Engineer: Here are the two sequences.
Target, an HPr domain-containing protein from Oscillospiraceae: MTVVRKFRSAEELRCLRRMACSVPEEVMLRETEGDVLADAKSLIGLFALDYSRPVCIVTDSQELLSQLDYLDEEARCASF
Binder, the starting nanobody: QVQLQESGGGLVQAGGSLRLSCAASERTFSRYDMGWFRQAPGREREFLAQIRAIGGKKYYAESVKDRTTISRDNAKNTVYLEMNNLNADDTGIYFCAAAKDYDDDDDDDTLYWGQGTQVTVSS

This is the structural model for those sequences.
Amino acid sequence: MTVVRKFRSAEELRCLRRMACSVPEEVMLRETEGDVLADAKSLIGLFALDYSRPVCIVTDSQELLSQLDYLDEEARCASF
Amino acid sequence: QVQLQESGGGLVQAGGSLRLSCAASERTFSRYDMGWFRQAPGREREFLAQIRAIGGKKYYAESVKDRTTISRDNAKNTVYLEMNNLNADDTGIYFCAAAKDYDDDDDDDTLYWGQGTQVTVSS
């Protein structure tokens, strides 16, 4: 499964890494226009991509996909 | 602190191969994900390959995966990059990178970089 998402801050990337590390399934990142495929559980994977544009999150984890939706709502509601 | 030292760069003929090494000054090297990046003059730094600490899973940039191999030797605290069929577009500075396994339950978001080794591909 693939979700396209724009990351707007380092805090959002840190949250993604933490969520990815909390699930057993692979969580991969890929640029929408590029060919880089990197592991979201690794800081090296996070540095592999350009976040000025949206990136693809590729995973079979329903838990992660659910957490991504919740993160968007928290970001809109602000404080944490 | 993790110190990384790349070696194996230099002048290589087009169509040839390179084999880079990166030695780490870290007792718990087996706990670190390792990666290789490169930067050509006037261009952005580019991911090439990653090898995870546990399980040894390997990941490659699609543009180089057909001719690139990453490997590690935890007994020697060393990660390697082999790349074949070189061309002029492979010219640049090649960097080794290391990051601690995230499940250590700390806030260390440090990505450690080597100083880089120059690879120049000539025709």
What is the site?

Analyst: HPr domains are best known as phosphate carriers in bacterial sugar uptake. Numbering here simply runs along each chain. On the target, the site combines helix residues R14, R17, R18 and C21 with a second patch, L43, I44, G45, F47 and A48. Loop residues E26, D35, V36, D39, K41 and S42 and strand residue M28 complete it. So there is a basic side, a greasy center and a polar, partly acidic edge.

Engineer: And how does the starting binder meet it?

Analyst: Its CDR3 crosses the basic side: K100 uses its backbone to hydrogen-bond target R17, Y102 rests on C21, and D109 forms a salt bridge with R14. Binder A99, L111 and F37 cover the greasy center. At the edge, R52 pairs with D39, K57 with E26, and D33 and Q50 hydrogen-bond S42. Every structure here, and every gain or loss, is a calculation, not a laboratory result.

Engineer: Trial 1 makes two replacements, T28->N in CDR1 and D101->A in CDR3. What happens?

Analyst: The pair is predicted to be advantageous, and both replacements join the incumbent. Neither original side chain has a steady target contact; A101 only grazes target R17. Elsewhere, Q50 gains a hydrogen bond to D39 while R52 loses its packing on S42. Removing D101 may ease repulsion in a CDR3 crowded with acids, but the two replacements are not separated.

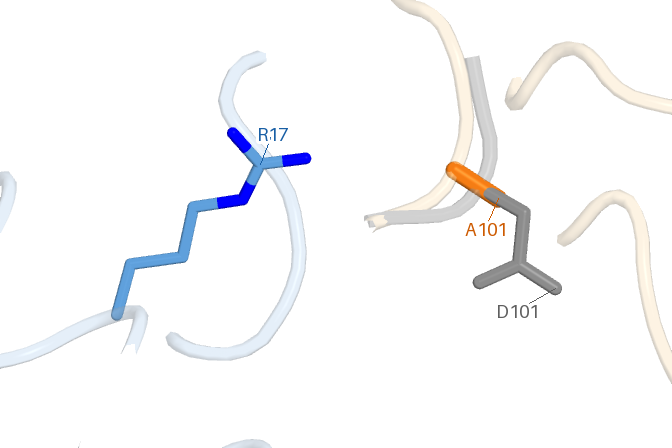
D101->A with target R17; the old side chain is gray, the new one orange and the target blue. In every panel, a dashed line is a polar contact in that particular model; the description keeps to bonds found in a majority of the models.

Engineer: Trial 2 is D104->P, within the run of aspartates in CDR3. Does it help?

Analyst: Yes, this replacement is predicted to be advantageous, and P104 enters the incumbent. Position 104 has no steady target contact before or after, so direct contacts don't explain the gain. Away from it, the Q50 side chain now hydrogen-bonds the backbone of target G45, and K57 packs against E26. One inference is that proline stiffens the loop while removing another negative charge.

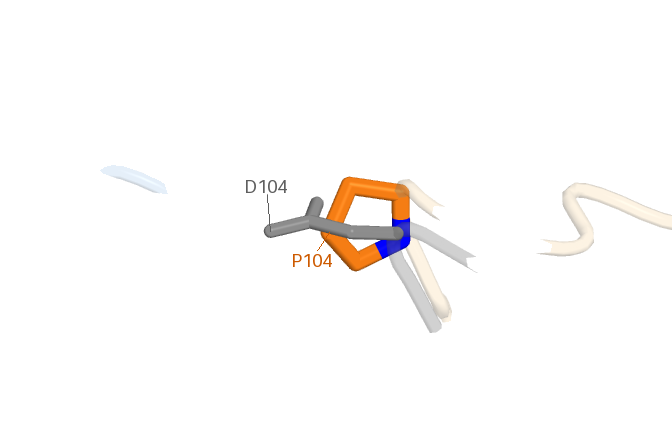
D104->P in CDR3, with no target residue close enough to be drawn.

Engineer: Trial 3 is Y102->R. In the incumbent, Y102 now covers target R17, R18 and C21. What does arginine do there?

Analyst: It is predicted to be damaging, so Y102 stays. Arginine keeps the contact with C21 but loses those with R17 and R18. Q50 also gives up its packing on D39 and its bond to the G45 backbone, gaining one to S42, and R52 leaves K41. The likely cost is the tyrosine's broad aromatic face.

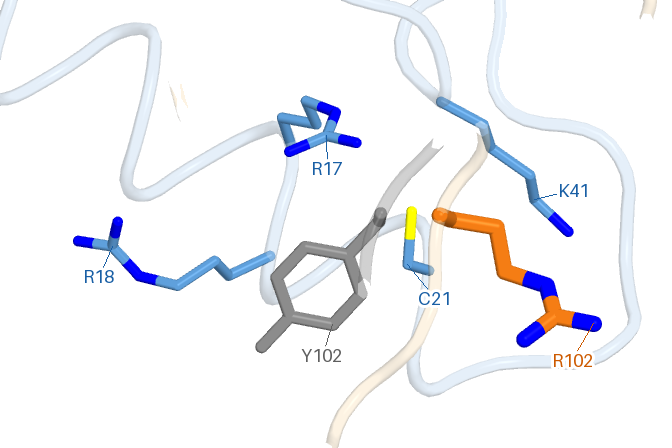
Y102->R beside target R17, R18, C21 and K41.

Engineer: Trial 4 is D109->H. That aspartate has a salt bridge, a backbone hydrogen bond and packing, all with target R14. Can histidine stand in?

Analyst: It can: the replacement is predicted to be advantageous, and H109 joins the incumbent. The salt bridge goes, yet histidine still hydrogen-bonds and packs on R14. Binder W113 gains contact with target F47, while A99 loses I44. Perhaps shedding one more acid from a crowded loop is worth more than the lost charge pair.

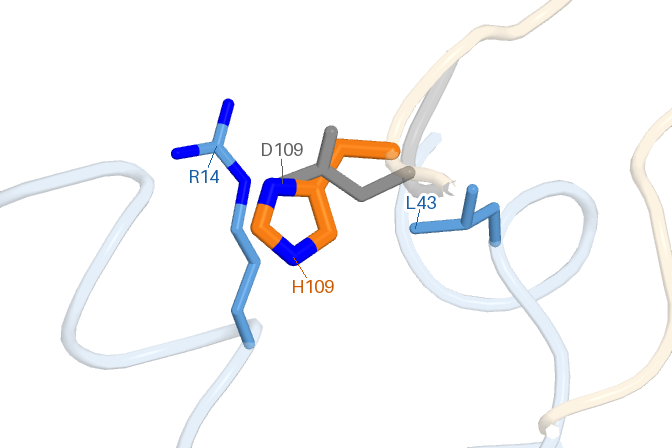
D109->H beside target R14 and L43.

Engineer: Trial 5 combines D33->E in CDR1 with Y102->I in CDR3. What is the verdict?

Analyst: Together they are predicted to be severely damaging, and the incumbent is unchanged. E33 actually adds contacts: it keeps S42, packs on I44 and hydrogen-bonds the backbone of L43 and I44. I102 loses R17 and R18, keeps C21 and touches K41. Q50 swaps its contacts with D39 and G45 for a bond to S42. Losing the aromatic ring is a plausible part of the harm, but the pair leaves the shares unknown.

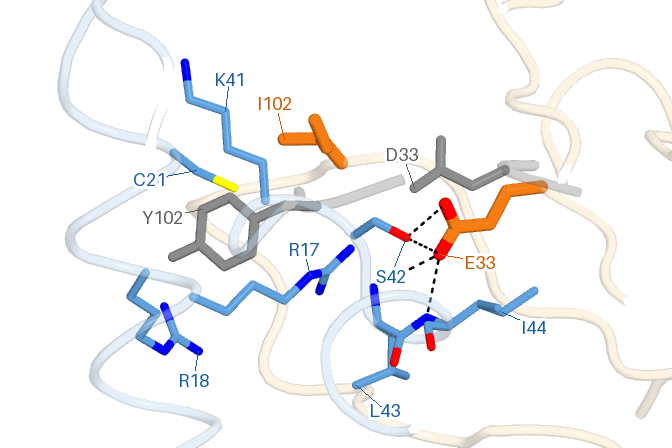
D33->E and Y102->I, with target R17, R18, C21, K41, S42, L43 and I44.

Engineer: Trial 6 is K100->I. The lysine's listed contact is through its backbone, to target R17. Is the side chain free to change?

Analyst: Apparently not, since isoleucine is predicted to be damaging. The backbone hydrogen bond to R17 survives; what disappears is Q50's packing on D39 and W113's on F47. Those shifts hardly account for the result. The lysine's positive charge may help balance the nearby acids of its own loop.

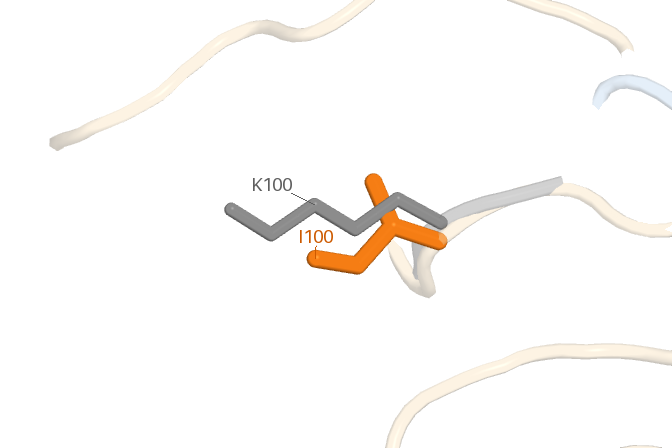
K100->I in CDR3, with no target residue close enough to be drawn.

Engineer: Trial 7 pairs Y102->G with H109->D, which restores the original aspartate. How does that fare?

Analyst: The combination is predicted to be heavily damaging. D109 forms salt bridges with both R14 and R18, but G102 merely grazes R17 and C21. Q50 again trades D39 and G45 for S42, and binder E62 now sits near D35, a like charge. Glycine offers almost no surface, which probably matters, though neither replacement is tested apart here.

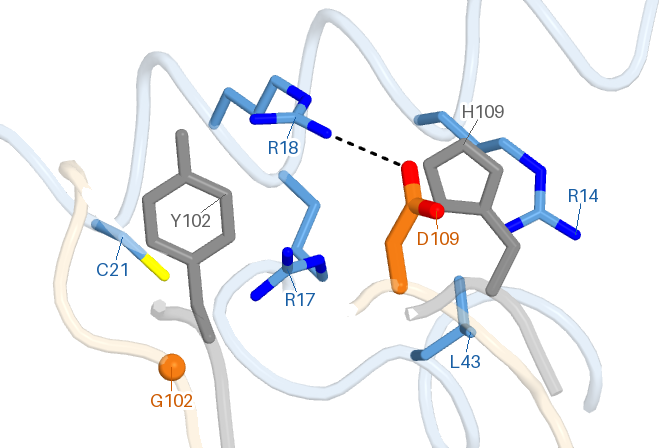
H109->D and Y102->G, with target R14, R17, R18, C21 and L43.

Engineer: Trial 8 changes two CDR2 residues, Q50->R and Y59->L. Q50 bonds D39 and the G45 backbone and packs on I44; Y59 packs on M28 and D39. What follows?

Analyst: As a pair, these are predicted to be damaging. R50 gains a salt bridge with D39 but loses the bond to the G45 backbone. L59 keeps M28 and D39 and adds A38. In the greasy center, binder F37 loses target F47, binder F47 loses A48 and L111 loses I44, with only A99 gaining I44. The larger, charged arginine may disturb that packing, but leucine could share the blame.

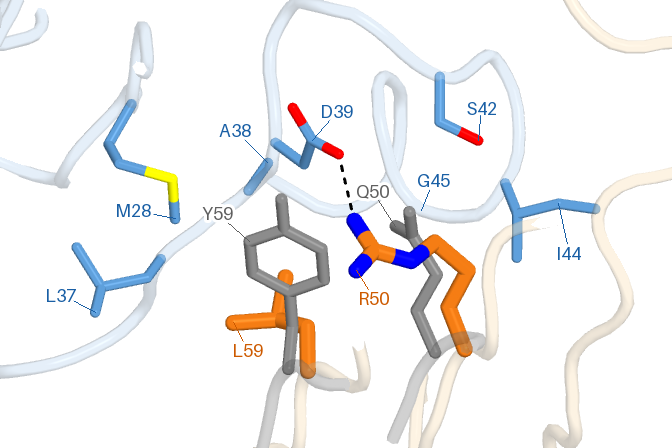
Q50->R and Y59->L, with target M28, L37, A38, D39, S42, I44 and G45.

Engineer: Trial 9 is K100->D with H109->D. Do two acids suit the basic side of the target?

Analyst: They are predicted to be strongly damaging together. D109 regains its salt bridge with R14, and D100 keeps the backbone bond to R17. R52 packs on S42 and Y59 bonds D39, but Q50 moves from D39 and G45 to S42. Two further negative charges in an already acidic loop may repel their neighbors; which one costs more is unresolved.

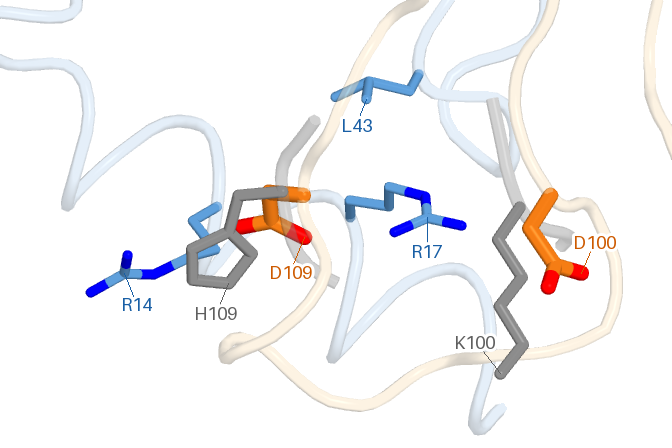
H109->D and K100->D, with target R14, R17 and L43.

Engineer: Trial 10 is R52->E with H109->Q. R52 holds a salt bridge with target D39 and packs on K41. What changes?

Analyst: Quite a lot, and the pair is predicted to be severely damaging. Q109 looks busy, with bonds to R14 and R17 and packing on R14 and L43. E52, however, faces D39 with the same charge. F37 also loses target F47, and Q50 loses D39. Repulsion at D39 is the simplest inference, though the glutamine's effect can't be isolated.

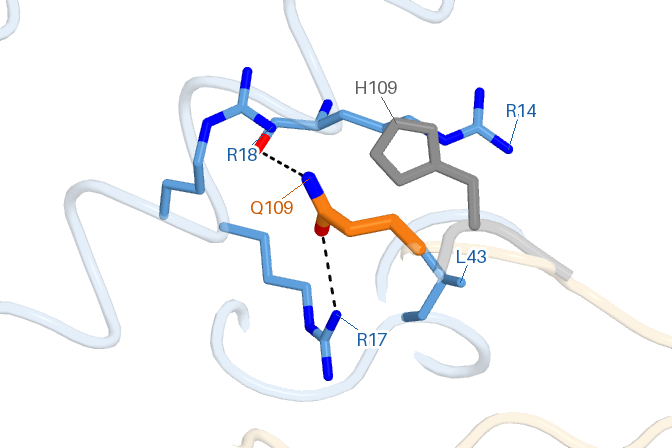
H109->Q beside target R14, R17, R18 and L43.

Engineer: Trial 11 is A101->E with Y102->E. Might acids here capture target R17?

Analyst: One does, yet the pair is predicted to be markedly damaging. E102 forms a salt bridge with R17 and still touches C21, but loses R18. E101 only grazes R17, as alanine does. Q50 once more leaves D39 and G45 for S42. A new charge pair seemingly doesn't repay the lost ring and the added acids, whose separate effects remain unknown.

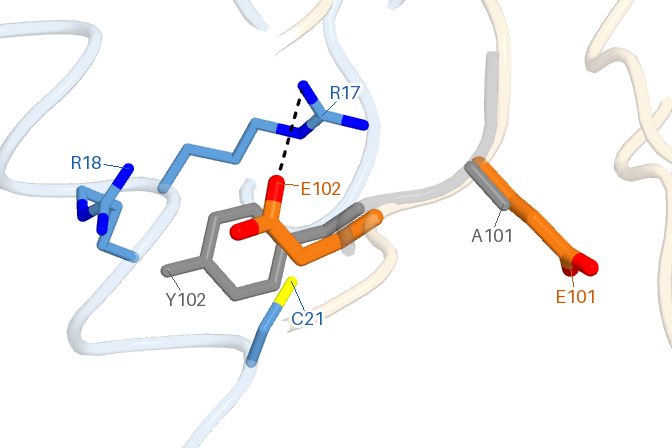
Y102->E and A101->E, with target R17, R18 and C21.

Engineer: Trial 12 is Y102->D on its own. What does the shorter acid do?

Analyst: It is predicted to be highly damaging, and here a single replacement carries the whole effect. D102 has no steady contact with the target, so R17, R18 and C21 all lose their partner, although P104 picks up C21. Q50's bond to G45, R52's packing on K41 and W113's on F47 also go. Aspartate is probably too small and polar to replace the ring.

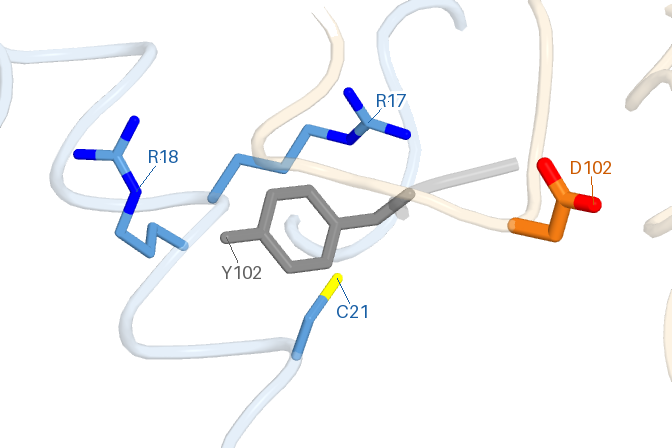
Y102->D beside target R17, R18 and C21.

Engineer: Trial 13 is R52->H with Y59->R, both in CDR2. Does that edge tolerate the change?

Analyst: No, the two are predicted to be profoundly damaging in combination. H52 still bonds and packs on D39, but without the salt bridge, and it loses K41. R59 keeps M28 and loses D39. Q50 shifts from D39 and G45 to S42. A weakened charge match at D39 may contribute; the split between the two is unknown.

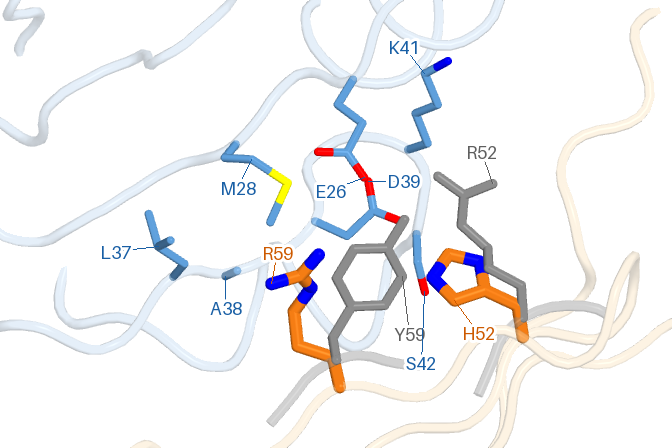
Y59->R and R52->H, with target E26, M28, L37, A38, D39, K41 and S42.

Engineer: Trial 14 is R52->K with K100->S. Lysine keeps the positive charge, so what is the outcome?

Analyst: Even so, the pair is predicted to be very damaging. K52 retains the salt bridge with D39 but not the packing on K41. S100 keeps the backbone bond to R17. Q50 loses its packing on D39 and its bond to G45, and K57 no longer packs on E26. Losing the lysine's charge at 100 is one possible cause, the shorter reach at 52 another.

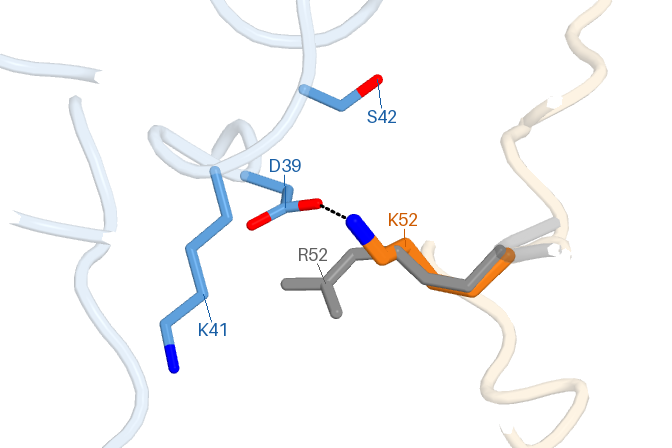
R52->K beside target D39, K41 and S42.

Engineer: Trial 15 is Y59->H, one aromatic ring for another. Is that enough?

Analyst: Not quite: histidine is predicted to be damaging. It still packs on M28 and D39, and Q50 even gains a bond to S42, so the contacts don't explain the loss. Histidine's smaller, more polar ring may simply suit M28 less well.

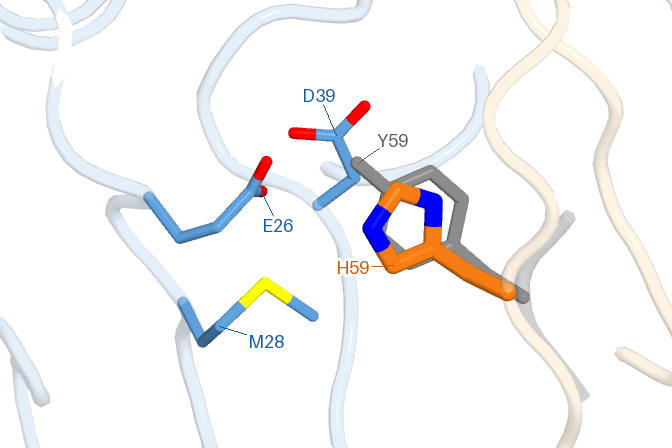
Y59->H beside target E26, M28 and D39.

Engineer: Trial 16 is D33->T. The aspartate hydrogen-bonds and packs on target S42. Can threonine replace it?

Analyst: Threonine is predicted to be damaging. It drops S42 and packs on I44 instead. Binder F47 and A99 also gain I44, and Q50 bonds S42, while L111 loses I44. The aspartate's charged, polar group probably serves S42 better than threonine does.

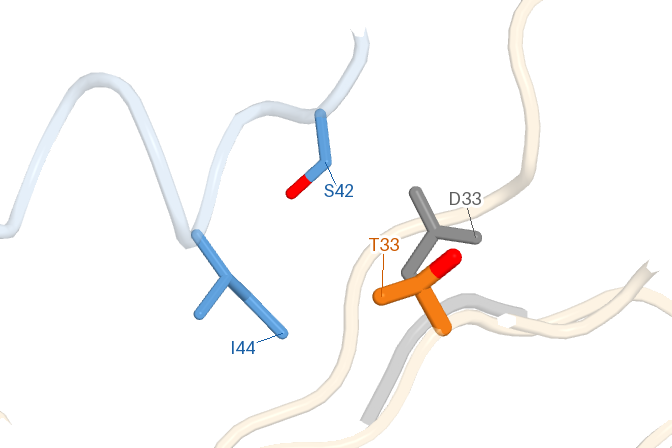
D33->T beside target S42 and I44.

Engineer: Trial 17 is G35->F. Glycine only brushes target I44. Could a large ring fill in there?

Analyst: The replacement is predicted to be extremely damaging. The model settles on no reliable placement for the complex, so there are no new contacts to compare. The likeliest reading is that phenylalanine is too bulky for a spot where glycine fits.

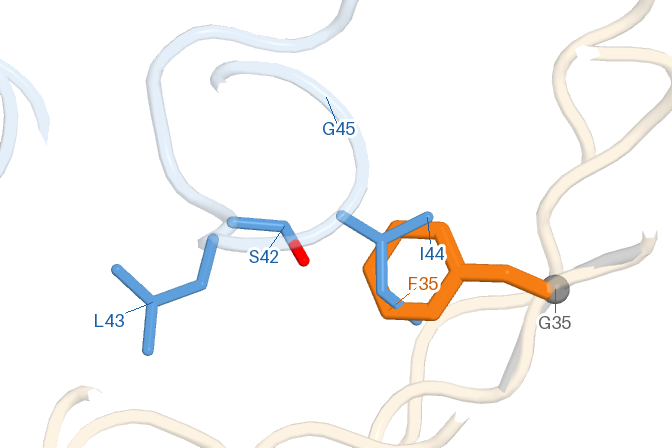
G35->F laid onto the earlier design's pose, with target S42, L43, I44 and G45.

Engineer: Trial 18 is R52->V with L111->D. L111 packs on target I44 and F47. What becomes of the complex?

Analyst: This pair too is predicted to be drastically damaging, again with no dependable placement to read contacts from. In the incumbent, R52 pairs with D39 and L111 covers greasy residues. Valine can't make that salt bridge, and an acid is a poor match for I44 and F47. Either could be responsible.

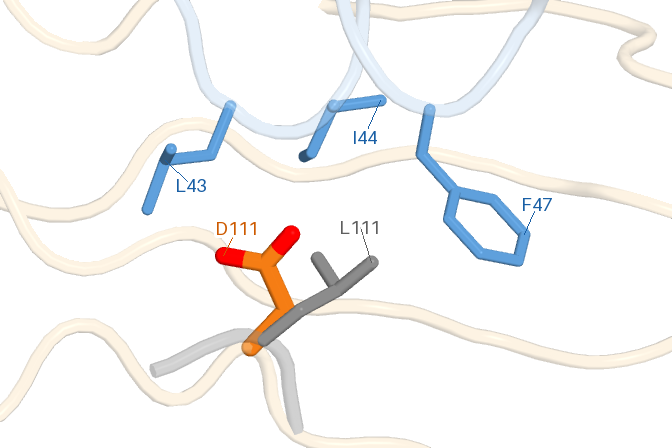
L111->D laid onto the earlier design's pose, with target L43, I44 and F47.

Engineer: Which design stands at the end?

Analyst: The incumbent from trial 4, carrying T28->N, D101->A, D104->P and D109->H. Taken together, these are predicted to be strongly advantageous over the start.
Final binder: QVQLQESGGGLVQAGGSLRLSCAASERNFSRYDMGWFRQAPGREREFLAQIRAIGGKKYYAESVKDRTTISRDNAKNTVYLEMNNLNADDTGIYFCAAAKAYDPDDDDHTLYWGQGTQVTVSS

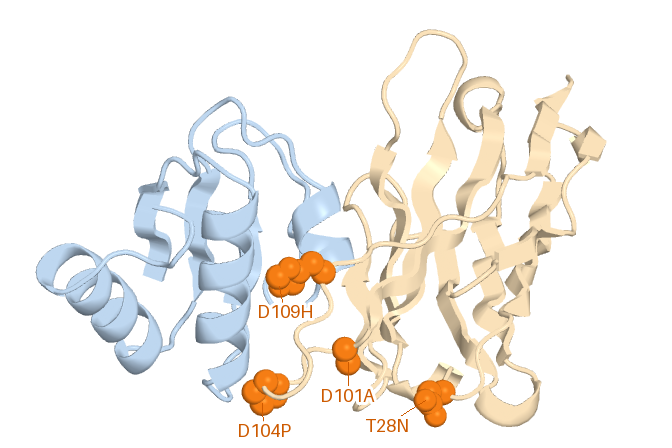
The whole final complex, with the target pale blue, the binder pale orange and the side chains that differ from the start shown as orange spheres.

Engineer: What, then, does this target want from a binder?

Analyst: The predictions favor a large aromatic at 102, over target R17, R18 and C21. Arginine and aspartate each fail there alone, and isoleucine, glycine and glutamate fail in pairs. At 109, histidine beats aspartate beside R14; glutamine was seen only alongside R52->E. Keep lysine at 100, even though its listed contact is through the backbone.

Engineer: And the rest of the surface?

Analyst: At the polar edge, they favor aspartate at 33 for S42 and tyrosine at 59 for M28 and D39. Arginine at 52 suits D39 and K41, and glutamine at 50 reaches D39 and G45, but both were changed only in pairs, so that advice is less certain. Over I44 and F47, keep greasy side chains such as L111, with the same caution, and leave G35 small. Avoid adding acids to CDR3 just to chase the target's arginines: new salt bridges there never rescued a design. Trimming acids from that loop, by contrast, accompanied every predicted gain.